# Mutating a minibinder against Culicoides sonorensis CSON010231

The target was the CSON010231 protein of the biting midge Culicoides sonorensis, or possibly one domain of it, and the binder was a helical minibinder of 81 residues.

Target sequence: MIKEKENDAFLIIIEQILREKTGIRQICAVFILDHNSNDVSLPAVVIKRPREISLTEIEILEIADDCLQNDLKLHGGVFFVDEFPVTVDGIHDRRKIEEFANNFHRKQIMEAKISRELNRRKLKPHTCL

Starting binder: DDDDDDEIRADFAEFAALLAELLRNGVSPDRLLPQAGRFFRIRRRVRRRGRRSRRERRRLRRAARRLLRAFRARARAVAAR

Modelled complex:
Amino acid sequence: MIKEKENDAFLIIIEQILREKTGIRQICAVFILDHNSNDVSLPAVVIKRPREISLTEIEILEIADDCLQNDLKLHGGVFFVDEFPVTVDGIHDRRKIEEFANNFHRKQIMEAKISRELNRRKLKPHTCL
Amino acid sequence: DDDDDDEIRADFAEFAALLAELLRNGVSPDRLLPQAGRFFRIRRRVRRRGRRSRRERRRLRRAARRLLRAFRARARAVAAR
């Protein structure tokens, strides 16, 4: 696993900017691995959706695109959860939140790859179904 | 190669500590975002797999040090207020 402490300050900047711009308080920024490149860390956010929510994933991505710059843009995505996992002390478990975001991102990449492969296979002889 | 990577990692740790201190002292994240982005880009280039030439690694290390030096000066000026 990548050392997390070197990333804390970058994640704090992302969280504070998005809290200010969206009004959502329950935001946890993480770095996830780009499945296509093992050495690239992508910024992403995991958000606990408030009950009176009016902002969608796309709207939050648009806000982030306007206020974040360069490599700190949210290329890793925006993901909603019903509850953040917590430690025994009752604070947000950032390790598990990062694991959730990585798993979801990996699943999205895998589904896209399968869809492209199925389209290519339409052009092959049909001996299998 | 290992010595250059260790020095760059130490520079990132110091940068992160300074950034956290400035945030605690009320500096707006918007004002810090450009330098944070530049440090992040340098770190990504250092961390990419694949051997870079010794000359390119030294260039990245010098760029990180230059940026850190400028950031230290800003942090010192804020603390002096």
């Amino acid at each position: 696993m990548i050392k997390e402490k070197e990333n804390d300050a970058f994640l704090i900047i992302i969280e504070q900017i998005l809290r200010e711009k969206t009004g959502i308080r329950q935001i946890c920024a993480v770095f996830i691995l780009d499945h296509n490149s093992n050495d690239v860390s992508l910024p992403a956010v995991v958000i606990k959706r408030p009950r009176e929510i009016s902002l969608t994933e796309i709207e939050i991505l648009e806000i982030a695109d306007d206020c974040l710059q360069n490599d700190l843009k949210l290329h890793g995505g925006v993901f909603f959860v019903d509850e953040f996992p917590v430690t025994v002390d009752g604070i947000h478990d950032r390790r598990k939140i990062e694991e959730f975001a990585n798993n979801f991102h990996r699943k999205q990449i895998m589904e896209a790859k399968i869809s492209r492969e199925l389209n290519r296979r339409k052009l092959k002889p049909h001996t299998c179904l | 190669d290992d010595d250059d990577d260790d020095e760059i990692r130490a520079d990132f740790a110091e940068f992160a500590a300074l950034l956290a201190e400035l945030l605690r002292n009320g500096v707006s994240p918007d004002r810090l975002l450009p330098q944070a982005g530049r440090f992040f880009r340098i770190r990504r280039r250092v961390r990419r797999r694949g051997r870079r030439s010794r000359r390119e690694r030294r260039r990245l290390r010098r760029a990180a040090r230059r940026l850190l030096r400028a950031f230290r000066a800003r942090a010192r000026a804020v603390a002096a207020r």

The target's site included a helix running from Lys5 to Glu20, strand residues such as Phe31 and Ser41, and the stretch from Cys67 to Leu72. All complexes described here were modeled, and all binding outcomes were predicted rather than measured.

Mutations always refer to the binder. Each mutant was built on and compared with the parent sequence, the best design up to that point.

## R9P, F39K and R47K

Arg9 grazed target Glu6, Arg47 grazed target Glu6 and Asp39, and Phe39 had no steady contact. This set was predicted to underperform the parent sequence. It could not be placed reliably on the target, possibly because proline disrupted the binder's first helix.

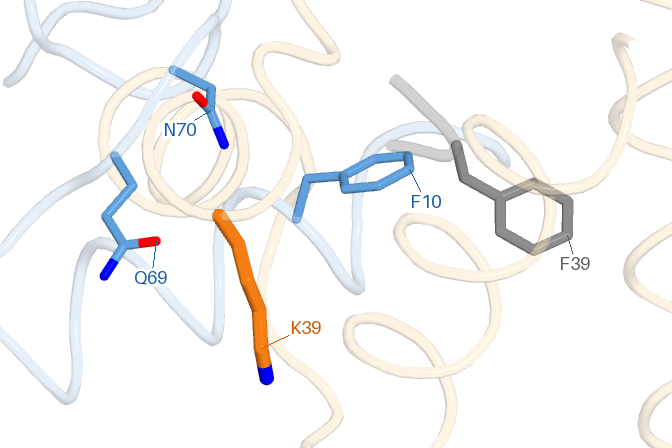
F39K is overlaid on the earlier pose near target Phe10, Gln69 and Asn70, with the old side chain gray, the new one orange and the target blue. Dashes in these pictures mark polar contacts in a single prediction; the discussion ignores those that don't recur across predictions.

## L19A, P29L and R44I

Leu19 lay against target Ala9 and Ile13, and Pro29 against target Ile13, Gln16 and Ile17. Arg44 formed a salt bridge with target Asp71. Predicted binding was diminished, and the pose was uncertain. Shrinking Leu19 may have removed hydrophobic contact, although the mutations were not separated.

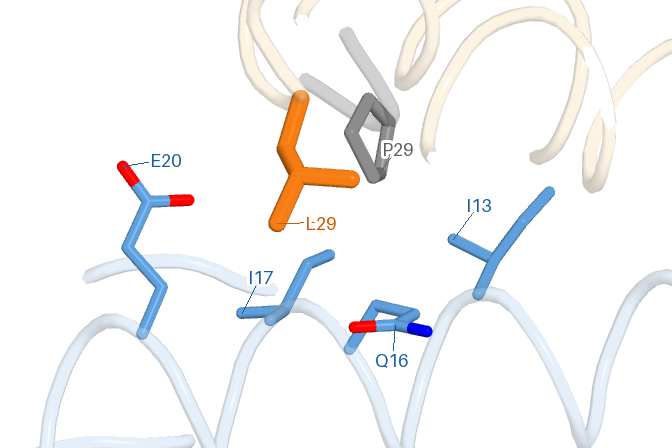
P29L is shown with target Ile13, Gln16, Ile17 and Glu20.

## P29A

This mutant changed only Pro29, in the second helix. It tied with the parent sequence on predicted affinity and was not kept. Alanine lost target Gln16 but still met Ile13 and Ile17, suggesting that a small nonpolar side chain sufficed.

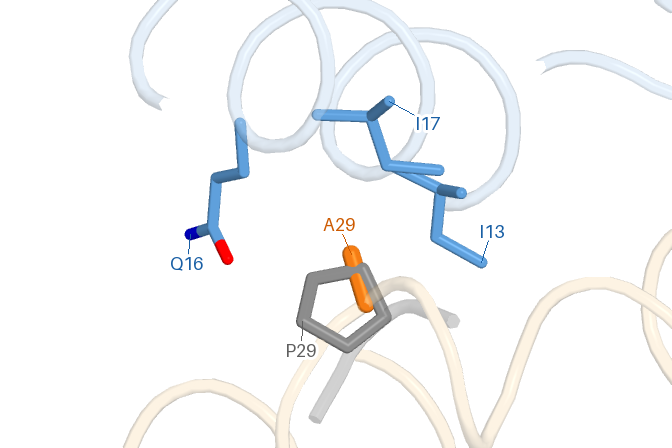
P29A is shown with target Ile13, Gln16 and Ile17.

## A16G

Ala16, in the first helix, only brushed target Glu6 and Ala9. With glycine there, the model expected improved binding, and A16G entered the parent sequence. The contacts stayed just as faint and did not explain the gain.

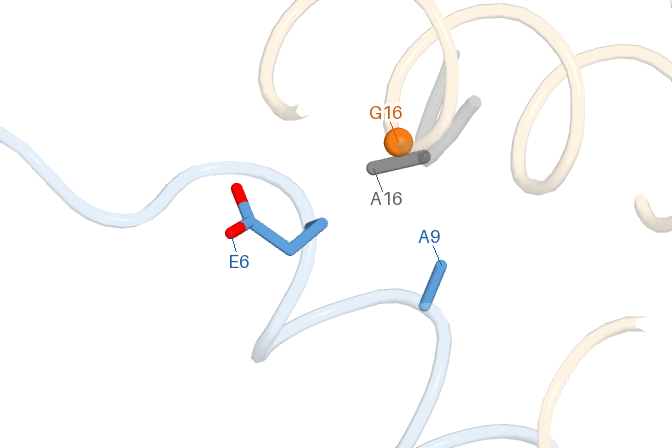
A16G is shown with target Glu6 and Ala9.

## F12L

Phe12, also in the first helix, made marginal contact with target Glu6. F12L was predicted to be detrimental and left the pose uncertain. So slight a contact offered no clear explanation.

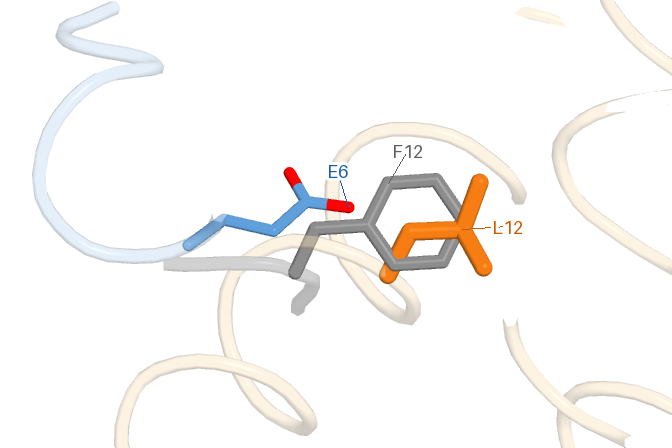
F12L is shown with target Glu6.

## A17D, F40R and R43K

Ala17 had no steady partner, while Phe40 sat against target Phe10, Phe31, Asp71 and Leu72. Arg43 formed salt bridges with target Glu4 and Glu6 and a hydrogen bond to Asn7. The set was predicted to outperform the parent sequence and was carried forward.

Asp17 gained a salt bridge to target Lys5, and Lys43 preserved the arginine's interactions. Arg40 still lay against both target phenylalanines, while hydrogen-bonding to Ser41 and to the backbone of Ser41 and Asp71. Arginine plausibly suited this spot because its long stem can cover aromatic rings while its tip reaches backbone oxygens, although no mutation could be credited alone.

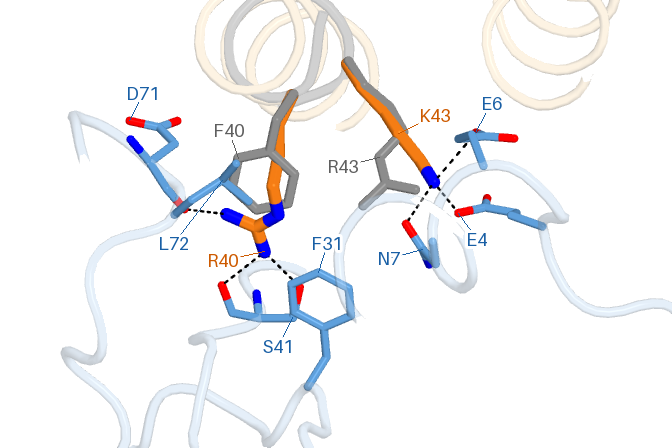
F40R and R43K are shown with target Glu4, Glu6, Asn7, Phe31, Ser41, Asp71 and Leu72.

## D30K, R40V and R44V

Asp30 sat near the like-charged target Glu20, Arg40 held its new hydrogen bonds, and Arg44 paired with target Asp71. Predicted binding was greatly diminished, with no dependable pose. Valine lacks arginine's reach and side-chain hydrogen bonds, a loss that probably outweighed any relief of repulsion at position 30.

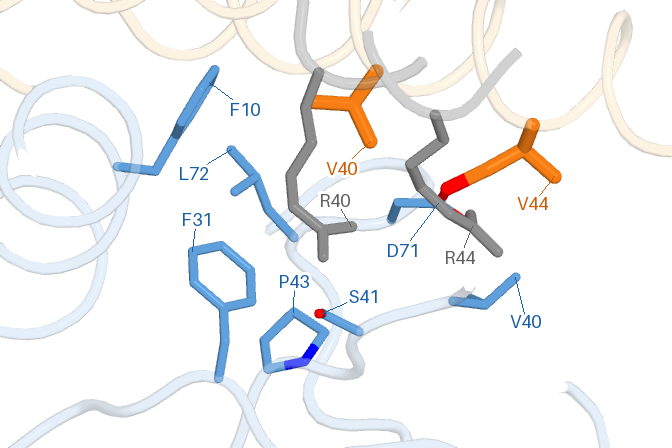
R40V and R44V are shown with target Phe10, Phe31, Val40, Ser41, Pro43, Asp71 and Leu72.

## F39M

Phe39, in the second helix, had no lasting target contact. The F39M mutant won on predicted affinity and became the parent sequence. Methionine made no steady contact in this model either, leaving the gain unexplained.

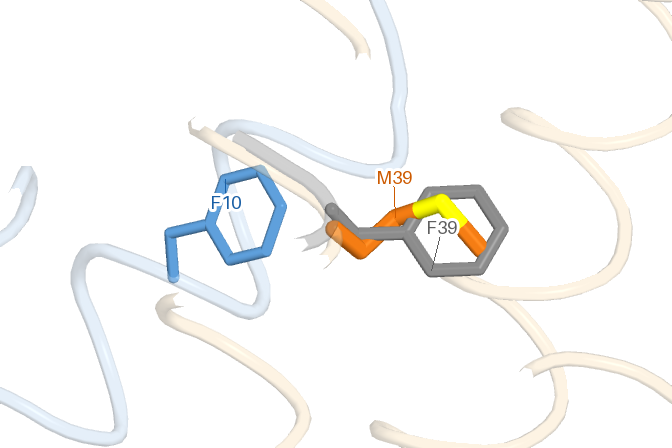
F39M is shown with target Phe10.

## A13K, A36G, R40G and K43S

Ala13 touched target Lys5, Ala36 and Arg40 flanked target Phe10, and Lys43 paired with target Glu4 and Glu6. The model expected far weaker binding and could not settle on a pose. The glycines probably uncovered Phe10 and loosened the second helix, while serine could not form salt bridges.

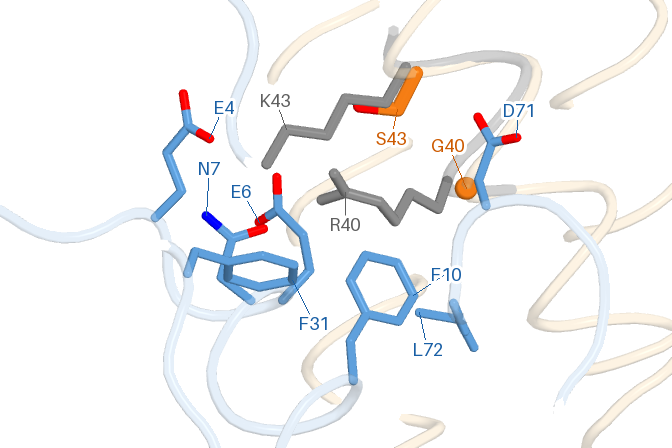
R40G and K43S are overlaid on the earlier pose with target Glu4, Glu6, Asn7, Phe10, Phe31, Asp71 and Leu72.

## L19V, P29A and R44I

Leu19 contacted target Ala9, Phe10 and Ile13, Pro29 met target Ile13, Gln16 and Ile17, and Arg44 bridged to target Asp71. Together the mutations were predicted to be beneficial, and all were kept.

Val19 retained target Ala9 and Ile13, Ala29 retained both isoleucines, and Ile44 touched Asp71 without a salt bridge. Elsewhere, binder Phe15 gained target Glu6, while binder Leu23 and Leu33 lost Ile13 and Leu72, respectively. These mostly reduced contacts did not explain the gain, but the salt bridge at position 44 appeared dispensable.

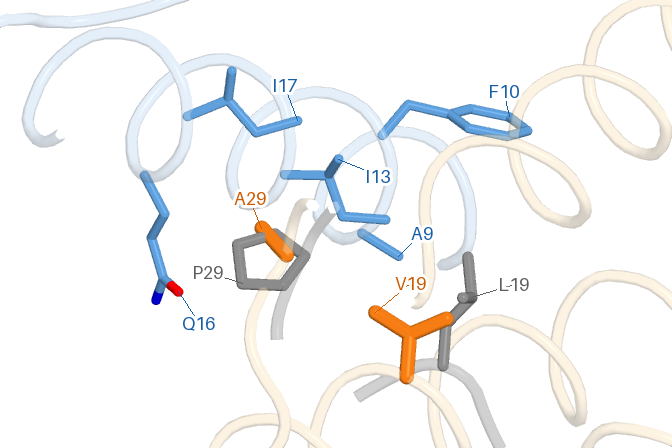
P29A and L19V are shown with target Ala9, Phe10, Ile13, Gln16 and Ile17.

## A20L, R41A, F71L and A75V

Arg41 skimmed target Asp71. Ala20 had no steady partner, nor did Phe71 and Ala75 in the binder's third helix. The set was predicted to outperform the parent sequence and replaced it.

Leu20 reached target Ala9, Ala41 remained marginal, and Leu71 and Val75 made no steady contact. Binder Phe15 lost target Glu6. Leucine's added hydrophobic contact was a plausible contributor, though it was never tested alone.

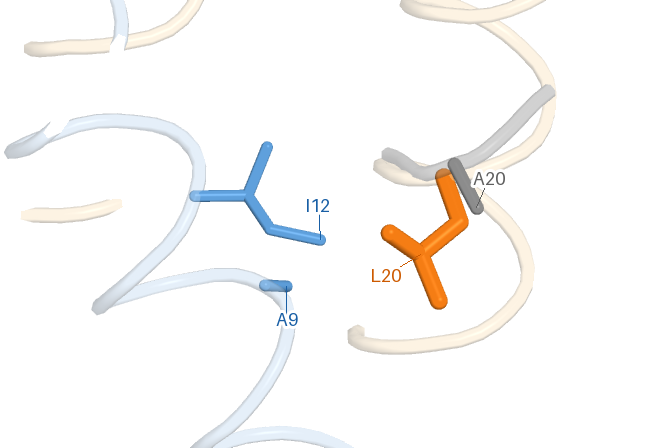
A20L is shown with target Ala9 and Ile12.

## F15M, A29F and R47K

Phe15 rested on target Phe10, Ala29 met target Ile13 and Ile17, and Arg47 paired with target Glu4. Predicted binding was diminished. Lys47 kept the salt bridge, but Met15 lost Phe10, and both Phe29 and binder Val19 lost Ile13. A bulky ring at position 29 may have pushed the helices apart, and the missing aromatic contact may also have mattered.

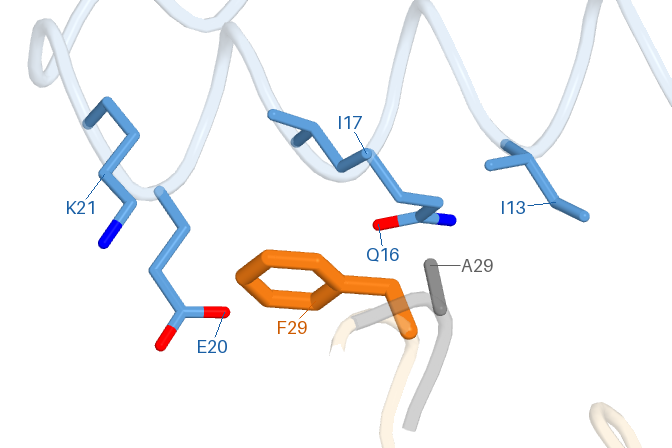
A29F is shown with target Ile13, Gln16, Ile17, Glu20 and Lys21.

## D5F, A13Q and P34R

Asp5 had no steady contact, Ala13 brushed target Lys5 and Glu6, and Pro34 brushed target Gln69. The mutant tied on predicted affinity and was set aside. Gln13 hydrogen-bonded to the backbone of target Lys3, while the other positions stayed peripheral. A bond at this edge, where water can compete, may have been worth little.

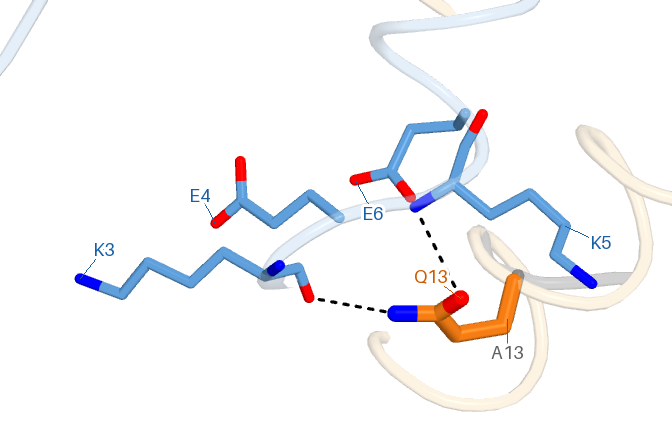
A13Q is shown with target Lys3, Glu4, Lys5 and Glu6.

## D17W, L23M and R47N

Asp17 and Arg47 formed salt bridges with target Lys5 and Glu4, respectively, and Leu23 touched target Ile12. The model expected essentially unaltered binding, so the parent sequence stayed.

Both bridges vanished. However, Trp17 lay against target Ile2 and Lys5, Met23 spanned target Ile12, Ile13 and Gln16, and binder Leu20 gained Lys5. Added packing may have offset the lost charge pairs.

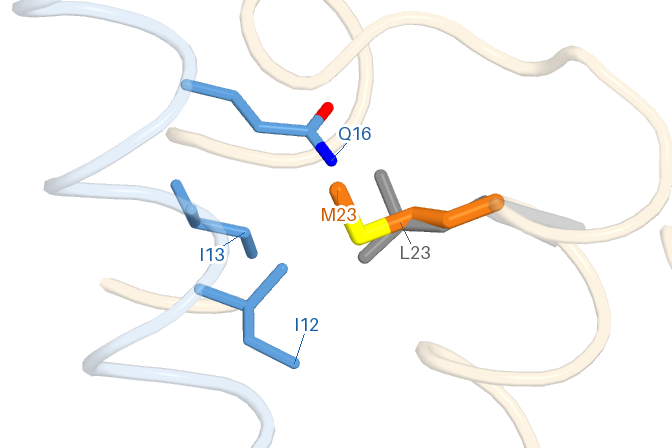
L23M is shown with target Ile12, Ile13 and Gln16.

## F12L, P34R and R57L

Phe12 now rested against target Glu6, Pro34 grazed target Gln69, and Arg57 had no steady partner. The combination was predicted to be neutral and was not adopted.

The new residues kept the same contacts. Binder Phe15 gained target Glu6, Ala29 gained target Gln16, and Asp30 no longer sat close to target Glu20. Because F12L alone had been unfavorable earlier, its effect seemed to depend on the surrounding sequence.

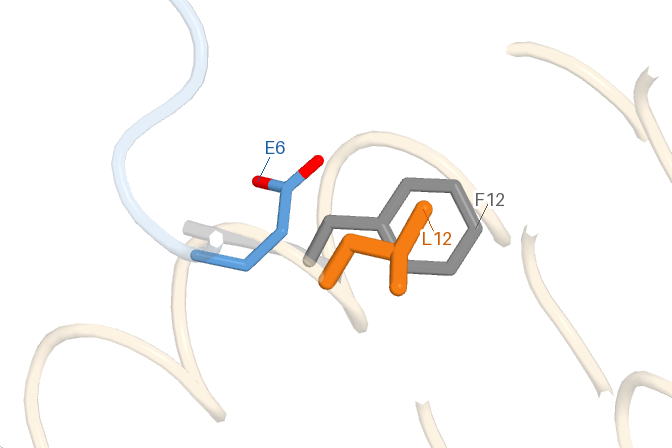
F12L is shown with target Glu6.

## F15W, L32I and K43E

Phe15 contacted target Phe10, Leu32 skimmed target Ile13, and Lys43 engaged target Glu4, Glu6 and Asn7. The set was predicted to match the parent sequence, which was retained.

Trp15 and Ile32 preserved their contacts, but Glu43 lost the salt bridges and hydrogen bond. Binder Phe12, Asp17 and Leu20 also lost their earlier contacts. Possibly in compensation, binder Arg9 paired with target Glu4, and the Phe12 backbone hydrogen-bonded to target Asn7.

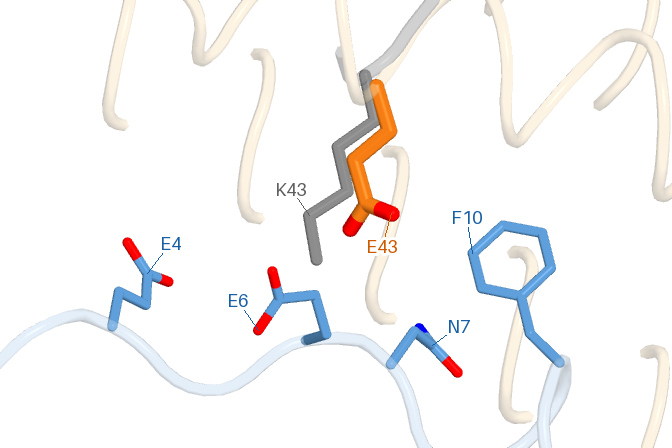
K43E is shown with target Glu4, Glu6, Asn7 and Phe10.

## F15K, A36F, R40V and K43R

Phe15, Ala36 and Arg40 surrounded target Phe10, and Lys43 paired with target Glu4 and Glu6. Predicted binding was greatly diminished, and no reliable pose emerged. Arginine had worked at position 43 before, so the likelier causes lay around Phe10: an added charge, crowding and the loss of Arg40.

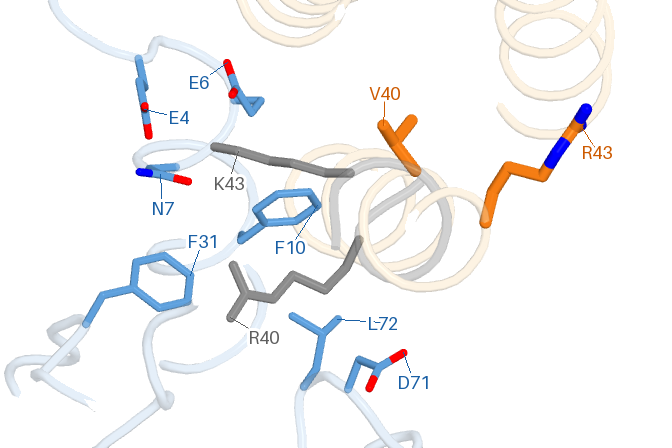
R40V and K43R are overlaid on the earlier pose with target Glu4, Glu6, Asn7, Phe10, Phe31, Asp71 and Leu72.

## The final design

The best design carried A16G, A17D, L19V, A20L, P29A, F39M, F40R, R41A, R43K, R44I, F71L and A75V. It was predicted to bind far better than the starting binder, with a confidently modeled interface in which Met39 also touched target Phe10.

Final binder: DDDDDDEIRADFAEFGDLVLELLRNGVSADRLLPQAGRMRAIKIRVRRRGRRSRRERRRLRRAARRLLRALRARVRAVAAR

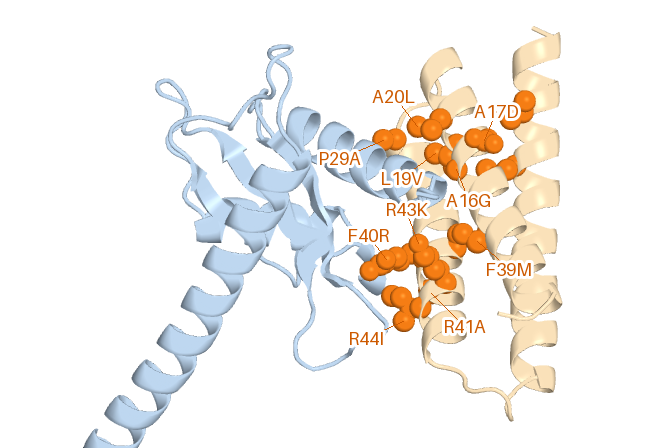
The final complex is shown with the target pale blue, the binder pale orange and the mutated side chains as orange spheres.

## What the predictions favored

The predictions favored enclosing target Phe10 with an aromatic residue at binder position 15, alanine at 36, methionine at 39 and arginine at 40, which also hydrogen-bonded to the target backbone. Every mutant that shortened Arg40 fared far worse, though each carried other mutations.

Along the target helix from Ala9 to Ile17, the models favored nonpolar binder residues at 19, 20, 23 and 33, and a compact one at 29. Glycine at 16 helped for reasons the contacts did not reveal.

Binder Asp17, Lys43 and Arg47 complemented the charges of target Glu4, Lys5 and Glu6, but appeared replaceable when other contacts formed. The main things to avoid, judging from combined mutations, were a short side chain at 40, bulk at 29 or 36, and a nonaromatic residue at 15.